# Nanobody mutants against a DUF2218 domain-containing protein from Pseudomonas daroniae

Target sequence: MTRLHGTVATTSASLYMTKLCKHFRHKITVEFDAREARAEFPYGLCLMYADEQALSFECQAQDDEAVAKMRAVVDDHLVRFASKEALQIDWRAGPQENA

Starting nanobody, numbered sequentially along the chain: QVQLVESGGGLVQPGGRLRLSCAASGFGIRFGIMQWYRQSPGTERELVAAINGYDGKIDYGDSVKGRFTISRDNAKTTVYLEMNSLKPEDTATYYCSAERLSSTYWGRGTQVTVSS

Backbone model:
């Protein structure tokens, strides 16, 4: 299993997460509310978390290629939905770190 | 970065009550398993209570059933352990734990001491 996590600073985290989830829901199973989401891609799983300052992503897939596909899909759609903010997710390898 | 911070521990007499809180930051608590463990010196950590965020299923350790209640507030990303009818045997460091995406995260613990 390959893990990736990402964060992007925005005060509109819940709005963008909701737009992502509503879009993905046409093709895959997505469970979400205003703060959290779980998207079941055919090749992996993506958890999302929205607070007042950031939108966070935790991804898990079978291999590096699958994780890269998931990252690319998320990046592409966030750019489309948040075109005026020029958002860029800061992706890091592995699980989120325990402080 | 993610963090779990326990609070609410302290000294209480037998038969007393305490309420522990575990505040999560950096992730939500809906899509994972939130747990309370405890450990006394010289022993292994023991499961006290667990709540599955997906289906709401709750499990308790045998020694605390009927006395302790786990609950959560997803909006505050916080898990609670309400402890009633406390006994000296409940004295331990209590740890909050989160399992999500095959990773386990731990808080630093809060001390509960039940003594006359």
């Amino acid at each position: 299993m390959t893990r990736l996590h990402g964060t992007v600073a925005t005060t509109s985290a819940s709005l963008y997460m909701t737009k992502l989830c509503k879009h993905f829901r046409h093709k895959i199973t997505v469970e979400f509310d205003a703060r959290e989401a779980r998207a079941e891609f055919p090749y992996g799983l993506c958890l999302m978390y929205a607070d007042e300052q950031a939108l966070s992503f935790e991804c898990q897939a079978q291999d590096d290629e699958a994780v890269a596909k998931m990252r690319a899909v998320v990046d592409d759609h966030l750019v489309r939905f948040a075109s005026k903010e020029a958002l860029q997710i800061d992706w890091r390898a592995g699980p989120q770190e325990n402080a | 970065q993610v963090q779990l911070v326990e609070s609410g521990g302290g000294l209480v007499q037998p038969g007393g009550r305490l309420r522990l809180s575990c505040a999560a930051s950096g992730f939500g608590i809906r899509f994972g398993i939130m747990q309370w463990y405890r450990q006394s010196p010289g022993t292994e950590r023991e499961l006290v209570a667990a709540i599955n965020g997906y289906d709401g299923k709750i499990d308790y350790g045998d020694s605390v059933k009927g006395r302790f209640t786990i609950s959560r507030d997803n909006a505050k990303t916080t898990v609670y352990l309400e402890m009633n009818s406390l006994k000296p045997e409940d004295t331990a460091t209590y740890y909050c734990s989160a399992e999500r995406l095959s990773s386990t995260y731990w808080g630093r613990g809060t001390q509960v001491t039940v003594s006359s």

All structures and effects on binding described here were inferred by computation, not observed in experiments.

1. The first mutant was G26T in CDR1, where the glycine backbone hydrogen-bonded to the target's Gln96. The change was predicted to impair binding severely. The pose shifted, leaving Thr26 just grazing the target's Asp51, and the binder's Gln1 and Val2 lost contacts with the target's C-terminal tail at Gln96, Glu97 and Ala99. A β-branched residue may not suit the backbone shape here. The starting design remained the current lead.

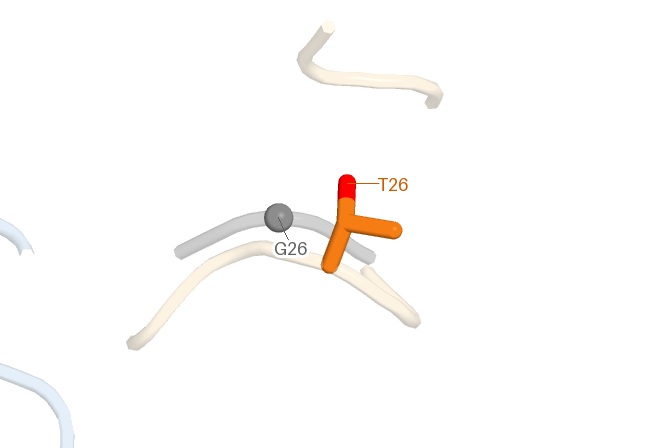
G26T with the old binder laid onto the new pose, the old residue gray and the new one orange; target residues, blue in close-ups, are too distant to be drawn. Dashes in these pictures mark polar contacts in a single prediction; only those that persist from model to model count as bonds in the text.

2. In F27Y/I29V/S103N, Phe27 had brushed the target's Tyr49, Glu58 and Gln96, the Ile29 backbone had bonded to its Glu36, and Ser103 in CDR3 had hydrogen-bonded to its Arg3. Predicted binding was impaired, and the mutant was dropped. Tyr27 and Val29 behaved like their predecessors, while Asn103 gave up Arg3 to rest on the target's Pro95. The binder's Phe31 and Leu101 lost packing on the target's Leu47 and Leu45, respectively, which may explain the cost, though no single change can be blamed.

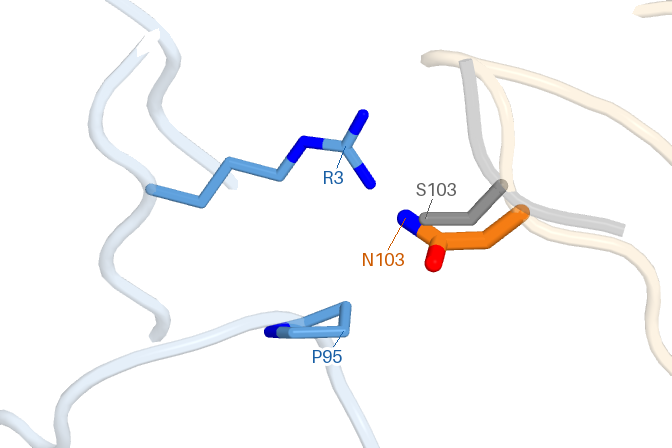
S103N beside the target's Arg3 and Pro95.

3. F31A truncated a CDR1 ring that lay against the target's Glu31, Glu36, Ala37, Arg38 and Leu47. This was predicted to impair binding greatly, so Phe31 stayed. No reliable pose emerged. A methyl group presumably cannot cover the surface formed by Ala37, Leu47 and the aliphatic stems of the charged residues.

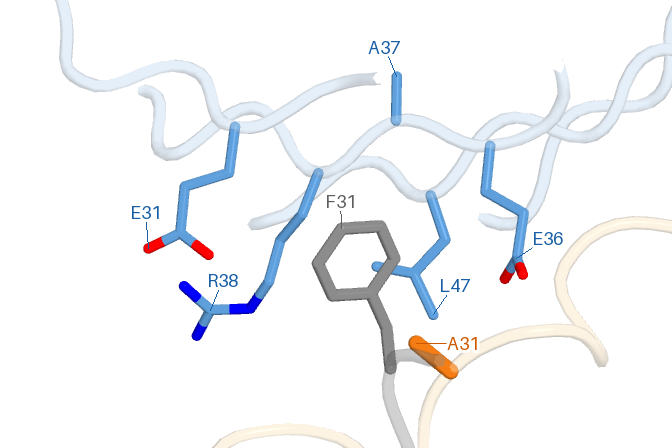
F31A laid onto the earlier pose, with the target's Glu31, Glu36, Ala37, Arg38 and Leu47.

4. F27E put an acid in place of the ring that skimmed the target's Tyr49, Glu58 and Gln96. The prediction was a large loss of binding, and the mutant was discarded. It could not be placed with confidence. Such light contacts hardly explain the loss; Phe27 may support the CDR1 loop itself, and a carboxylate might also be unwelcome near the target's Glu58.

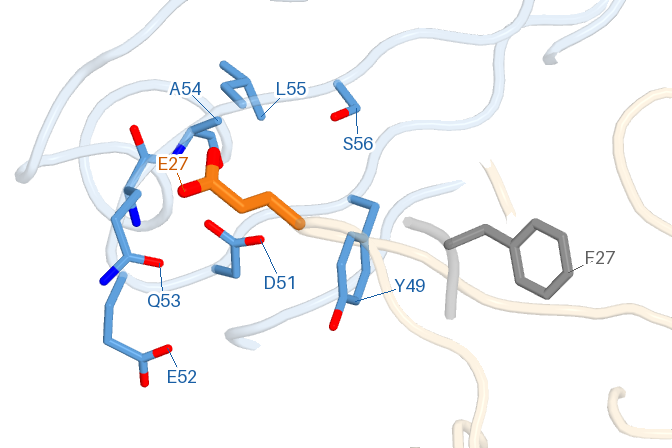
F27E laid onto the earlier pose, with the target's Tyr49 and the stretch from Asp51 to Ser56.

5. F27S/R30L/Y105L changed the same ring along with Arg30, which formed a salt bridge to the target's Asp33 and a backbone hydrogen bond to Glu36. Tyr105, in CDR3, had bonded to the backbone of the target's Gln96 and lain against Gln96 and Asn98. Binding was predicted to be badly impaired, and the current lead stood. The model found no dependable pose. Loop support and the grip on the tail could both have suffered, but the changes cannot be separated here.

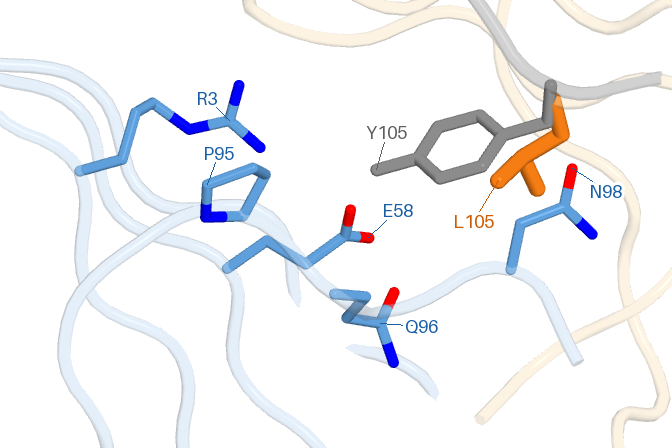
Y105L laid onto the earlier pose, with the target's Arg3, Glu58, Pro95, Gln96 and Asn98.

6. S103V removed the CDR3 hydroxyl that hydrogen-bonded to the target's Arg3. It was predicted to improve binding, and this mutant became the current lead. Val103 packed against both Arg3 and the target's Pro95, while the binder's Leu101 gave up its own packing on Arg3. A small branched side chain apparently fits between the arginine's stem and the proline ring well enough to outweigh the lost bond.

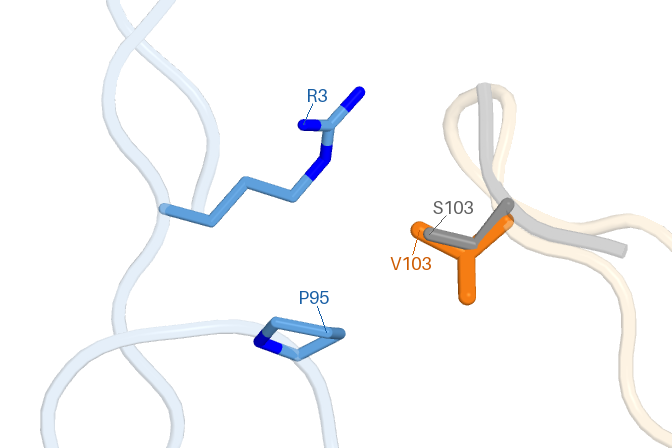
S103V with the target's Arg3 and Pro95.

7. F27L exchanged the ring at the fringe of the target's Tyr49, Glu58 and Gln96 for an aliphatic side chain. Predicted binding was essentially unchanged, and Phe27 was retained. Leu27 made the same glancing contacts, and the binder's Arg100 added packing on Glu58. Set beside the glutamate result, this suggests that hydrophobic bulk matters here more than aromaticity.

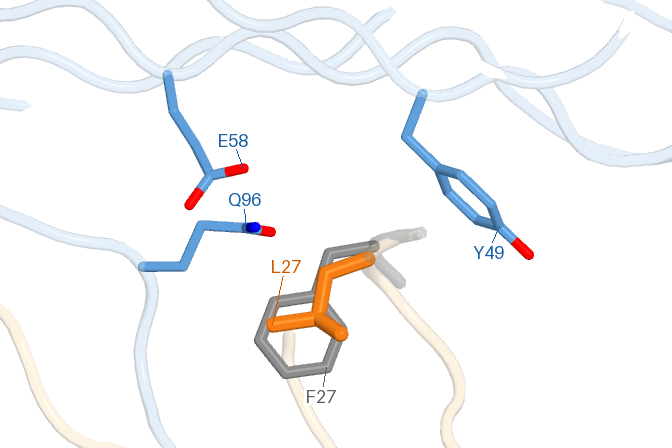
F27L with the target's Tyr49, Glu58 and Gln96.

8. R30L, now alone, replaced the arginine that paired with the target's Asp33 and bonded through its backbone to Glu36. The change was predicted to leave binding about the same and was not adopted. Leu30 kept the backbone bond and packed on Glu36. The salt bridge therefore seems dispensable, or at least replaceable by packing, which points to F27S or Y105L as the likelier trouble in mutant 5.

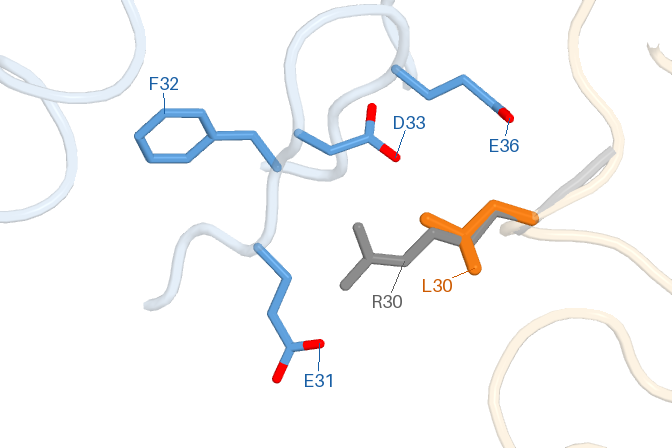
R30L with the target's Glu31, Phe32, Asp33 and Glu36.

9. G32S/Y54R/S102G touched all three CDRs. Gly32 had no stable contact with the target, Tyr54 in the current lead only brushed its Arg38, and Ser102 only brushed its Arg3. Together the changes were predicted to improve binding, and all three entered the current lead. Arg54 formed salt bridges with the target's Glu31 and Glu40 and packed on Arg38, despite the like charge. Ser32 still made no lasting contact, and Gly102 grazed the target's Arg3 and Gln60. The new ion pairs are the most plausible source of the gain, although Y54R was not tested alone.

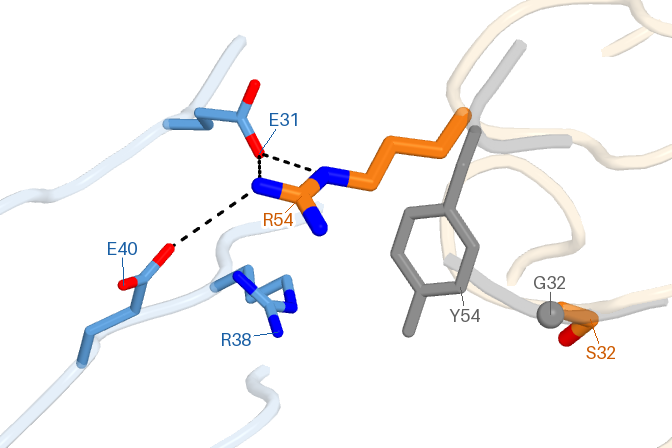
Y54R and G32S with the target's Glu31, Arg38 and Glu40.

10. G26D added an acid where the glycine now lay in only faint contact with the target's Tyr49 and Gln96. No appreciable change in binding was predicted, so Gly26 remained. Asp26 sat near the like charge of the target's Asp51, while the framework's Thr77 gained packing on Tyr49 and Gln1 lost it on Glu97. Position 26 can evidently take a side chain in this background, so threonine's problem may have been its branching.

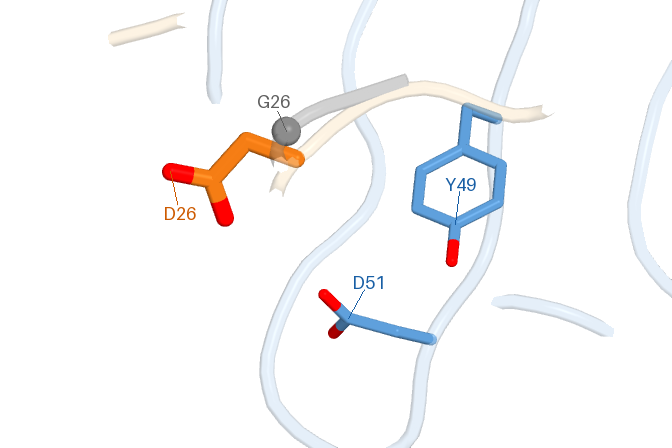
G26D with the target's Tyr49 and Asp51.

11. V103T swapped a methyl for a hydroxyl on the side chain packed against the target's Arg3 and Pro95. Predicted binding held level, and the current lead kept valine. Thr103 restored the hydrogen bond to Arg3 while staying on Pro95, and the binder's Leu101 gained packing on Arg3 and a backbone bond to the target's Gln60. Valine and threonine share a shape that reaches the proline, which probably matters more than polarity.

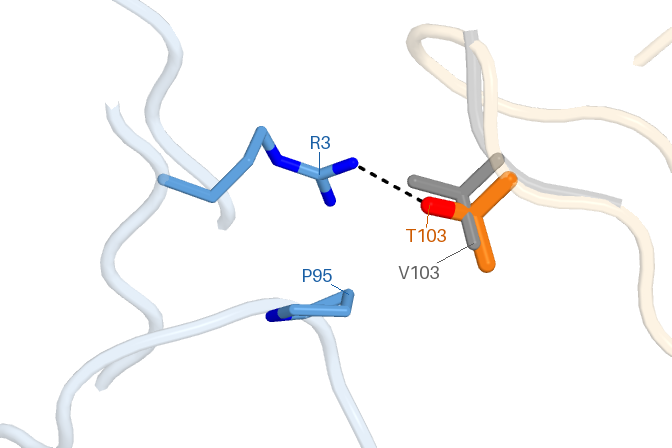
V103T with the target's Arg3 and Pro95.

12. I29G/R54E/G102D altered Ile29, whose backbone bonded to the target's Glu36; Arg54, which bridged its Glu31 and Glu40; and Gly102, at the edge of its Arg3 and Gln60. The set was predicted to impair binding drastically and was rejected. No trustworthy pose was obtained. Charge reversal at 54 would forfeit the salt bridges to the glutamates, and glycine at 29 could loosen CDR1, but their shares are unresolved.

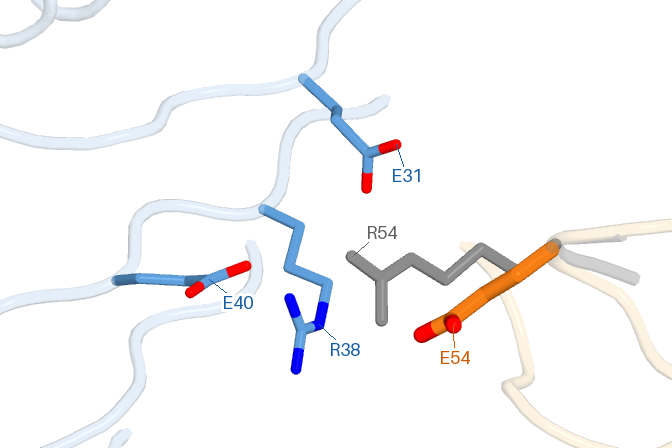
R54E laid onto the earlier pose, with the target's Glu31, Arg38 and Glu40.

13. R30G/F31E/Y105F removed the arginine paired with the target's Asp33, the ring covering its Ala37 and Leu47, and the tyrosine hydroxyl near its Gln96. A steep fall in binding was predicted, leaving the current lead in place. The complex could not be modelled confidently. F31E is the natural suspect, since it would put an acid beside the target's Glu31 and Glu36 where alanine had already proved costly, but the other changes may have contributed.

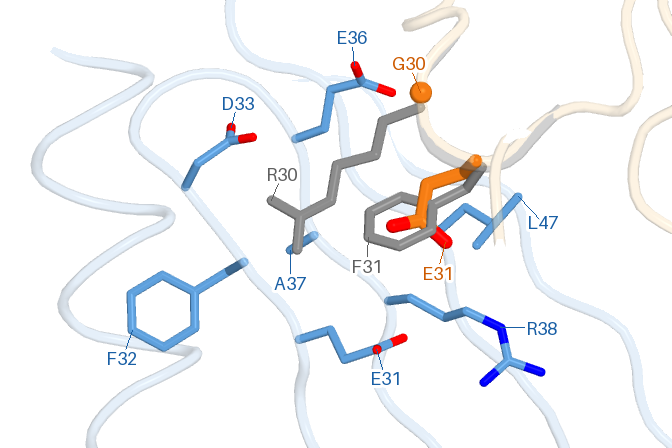
F31E and R30G laid onto the earlier pose, with target residues including Glu31, Asp33, Glu36, Arg38 and Leu47.

14. G102S restored the original serine where glycine skirted the target's Arg3 and Gln60. The reversion was predicted to be neutral for binding, and Gly102 stayed. Ser102 made the same marginal contacts, and the binder's Gln1 lost its packing on the target's Glu97. S102G thus probably added little to mutant 9, leaving Y54R and G32S to account for that gain.

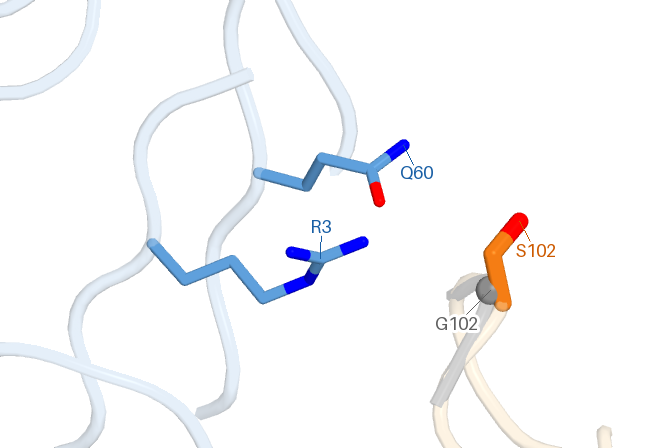
G102S with the target's Arg3 and Gln60.

15. I29F/R54E/G102D again changed the backbone partner of the target's Glu36, the arginine bridging its Glu31 and Glu40, and the glycine near its Arg3. This combination was predicted to impair binding and was set aside. Phe29 kept the backbone bond and Asp102 remained peripheral. Glu54 paired with the target's Arg38 in place of the glutamates, probably a poor trade on a mostly acidic patch. Only position 29 distinguishes this mutant from mutant 12, which fared worse, so a substantial side chain there may steady the loop.

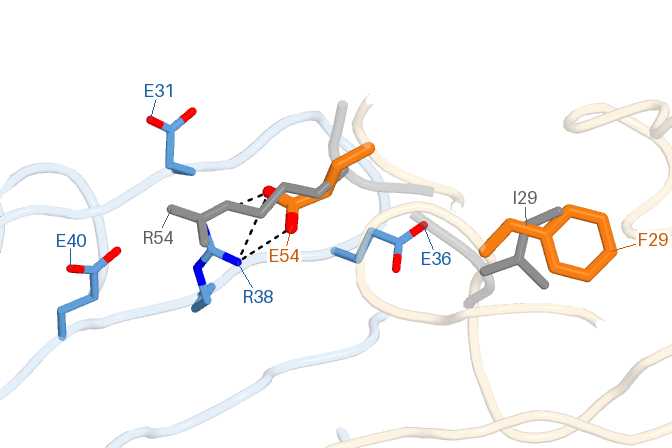
R54E and I29F with the target's Glu31, Glu36, Arg38 and Glu40.

16. G28L added bulk at a CDR1 glycine that lightly touched the target's Glu36 and Tyr49. Predicted binding declined, and the glycine was kept. Leu28 packed on the target's Arg35, Glu36 and Tyr49, and neighboring binder residues gained contacts too, but Arg30 lost its backbone hydrogen bond to Glu36. The leucine may have pushed the loop out of position, costing more than the added packing returned.

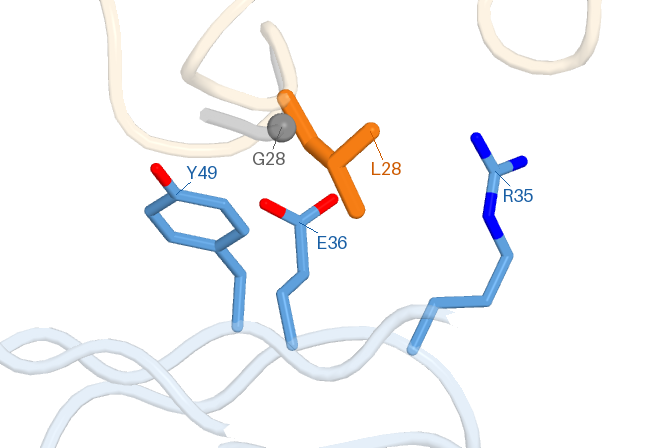
G28L with the target's Arg35, Glu36 and Tyr49.

17. G26Y/G28V/L101N replaced two glycines near the target's Tyr49 together with Leu101 in CDR3. That leucine had packed on the target's Leu45, Leu47, Glu58 and Gln60 and bonded through its backbone to Arg3. Binding was predicted to be heavily impaired, and none of the changes was carried forward. There was no credible pose. A polar amide is a poor match for the target's leucines, though crowding in CDR1 could equally be responsible.

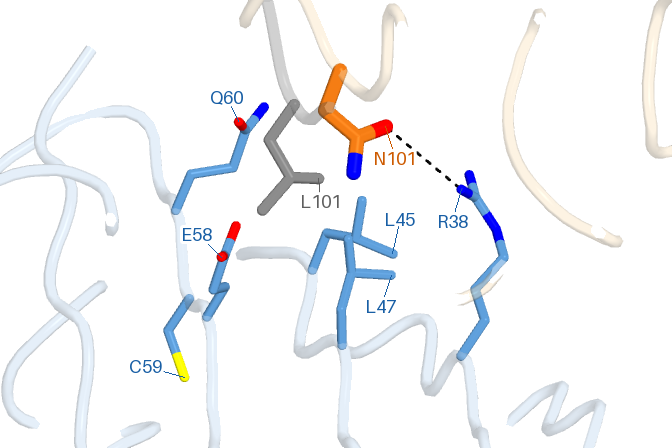
L101N laid onto the earlier pose, with the target's Arg38, Leu45, Leu47, Glu58, Cys59 and Gln60.

18. In F27H/R30Y/Y105T, Phe27 had grazed the target's Tyr49 and Gln96, Arg30 had paired with its Asp33, and Tyr105 had held its Gln96 and Asn98. The predicted impairment of binding was large, so the current lead was unchanged. His27 remained marginal, and Tyr30 kept the backbone bond to the target's Glu36 while bonding to and packing on Glu31. Thr105 made no stable contact, and the binder's Gln1 and Val2 also lost contacts with the tail. Release of the tail is a likely cause, although a more polar residue at 27 may have hurt too.

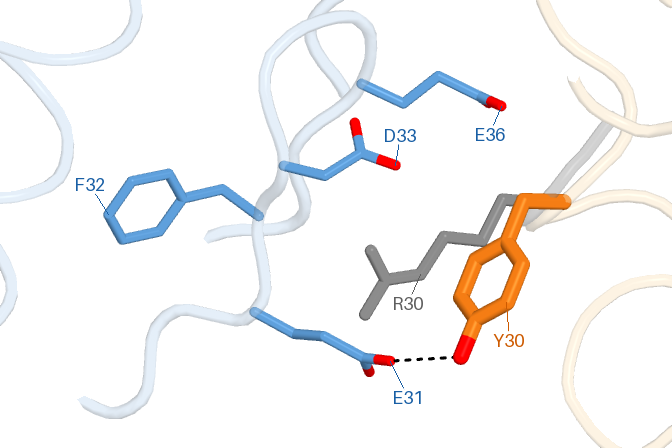
R30Y with the target's Glu31, Phe32, Asp33 and Glu36.

19. F31L substituted leucine for the ring lying on the target's Glu31, Glu36, Ala37, Arg38 and Leu47. It was predicted to impair binding, though less than alanine had, and Phe31 was retained. Leu31 held the other contacts but no longer reached Leu47, and new polar contacts from the binder's Gln1, Arg30 and Asn74 did not compensate. This site seems to need the ring's full reach.

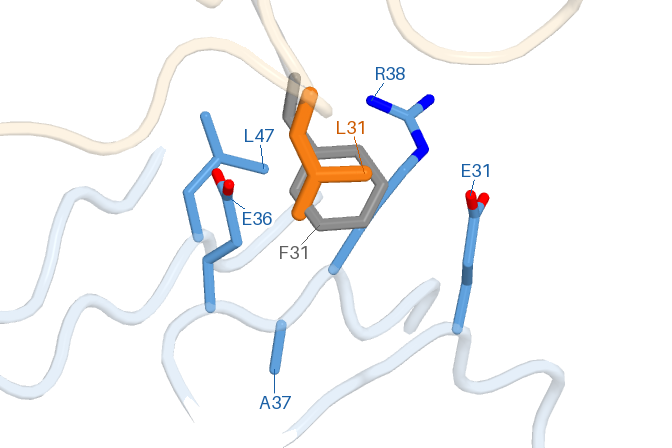
F31L with the target's Glu31, Glu36, Ala37, Arg38 and Leu47.

The best design was mutant 9, carrying G32S/Y54R/S102G/S103V. It had a confidently modelled interface and was predicted to bind much better than the starting nanobody.

Final sequence: QVQLVESGGGLVQPGGRLRLSCAASGFGIRFSIMQWYRQSPGTERELVAAINGRDGKIDYGDSVKGRFTISRDNAKTTVYLEMNSLKPEDTATYYCSAERLGVTYWGRGTQVTVSS

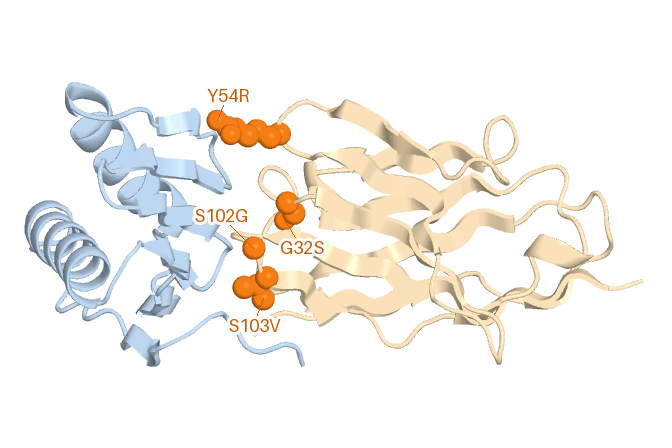
The final complex, with the target pale blue, the binder pale orange and the side chains that differ from the start as orange spheres.

The predictions favor a binder that covers the target's strand surface around Leu45 and Leu47 with hydrophobic side chains: phenylalanine at binder position 31 and, on less direct evidence, leucine at 101. They favor a small β-branched residue, valine or threonine, at 103 against the target's Arg3 and Pro95, and probably arginine at 54 facing its Glu31 and Glu40. The best models also hold the target's tail from Gln96 to Ala99 with the binder's N-terminus, Tyr105 and Trp106, and pair the binder's Arg100 with the target's Glu58.

In CDR1, the predictions favor phenylalanine or leucine at 27, glycine at 28, a substantial side chain at 29, and intact backbone bonds from 29 and 30 to the target's Glu36. There is some latitude at 30, which accepted leucine, and at 102, which took glycine or serine. They argue against shrinking Phe31, threonine at 26, an acid at 27, bulk at 28 and, more tentatively, an acid at 54 or anything that frees the target's tail.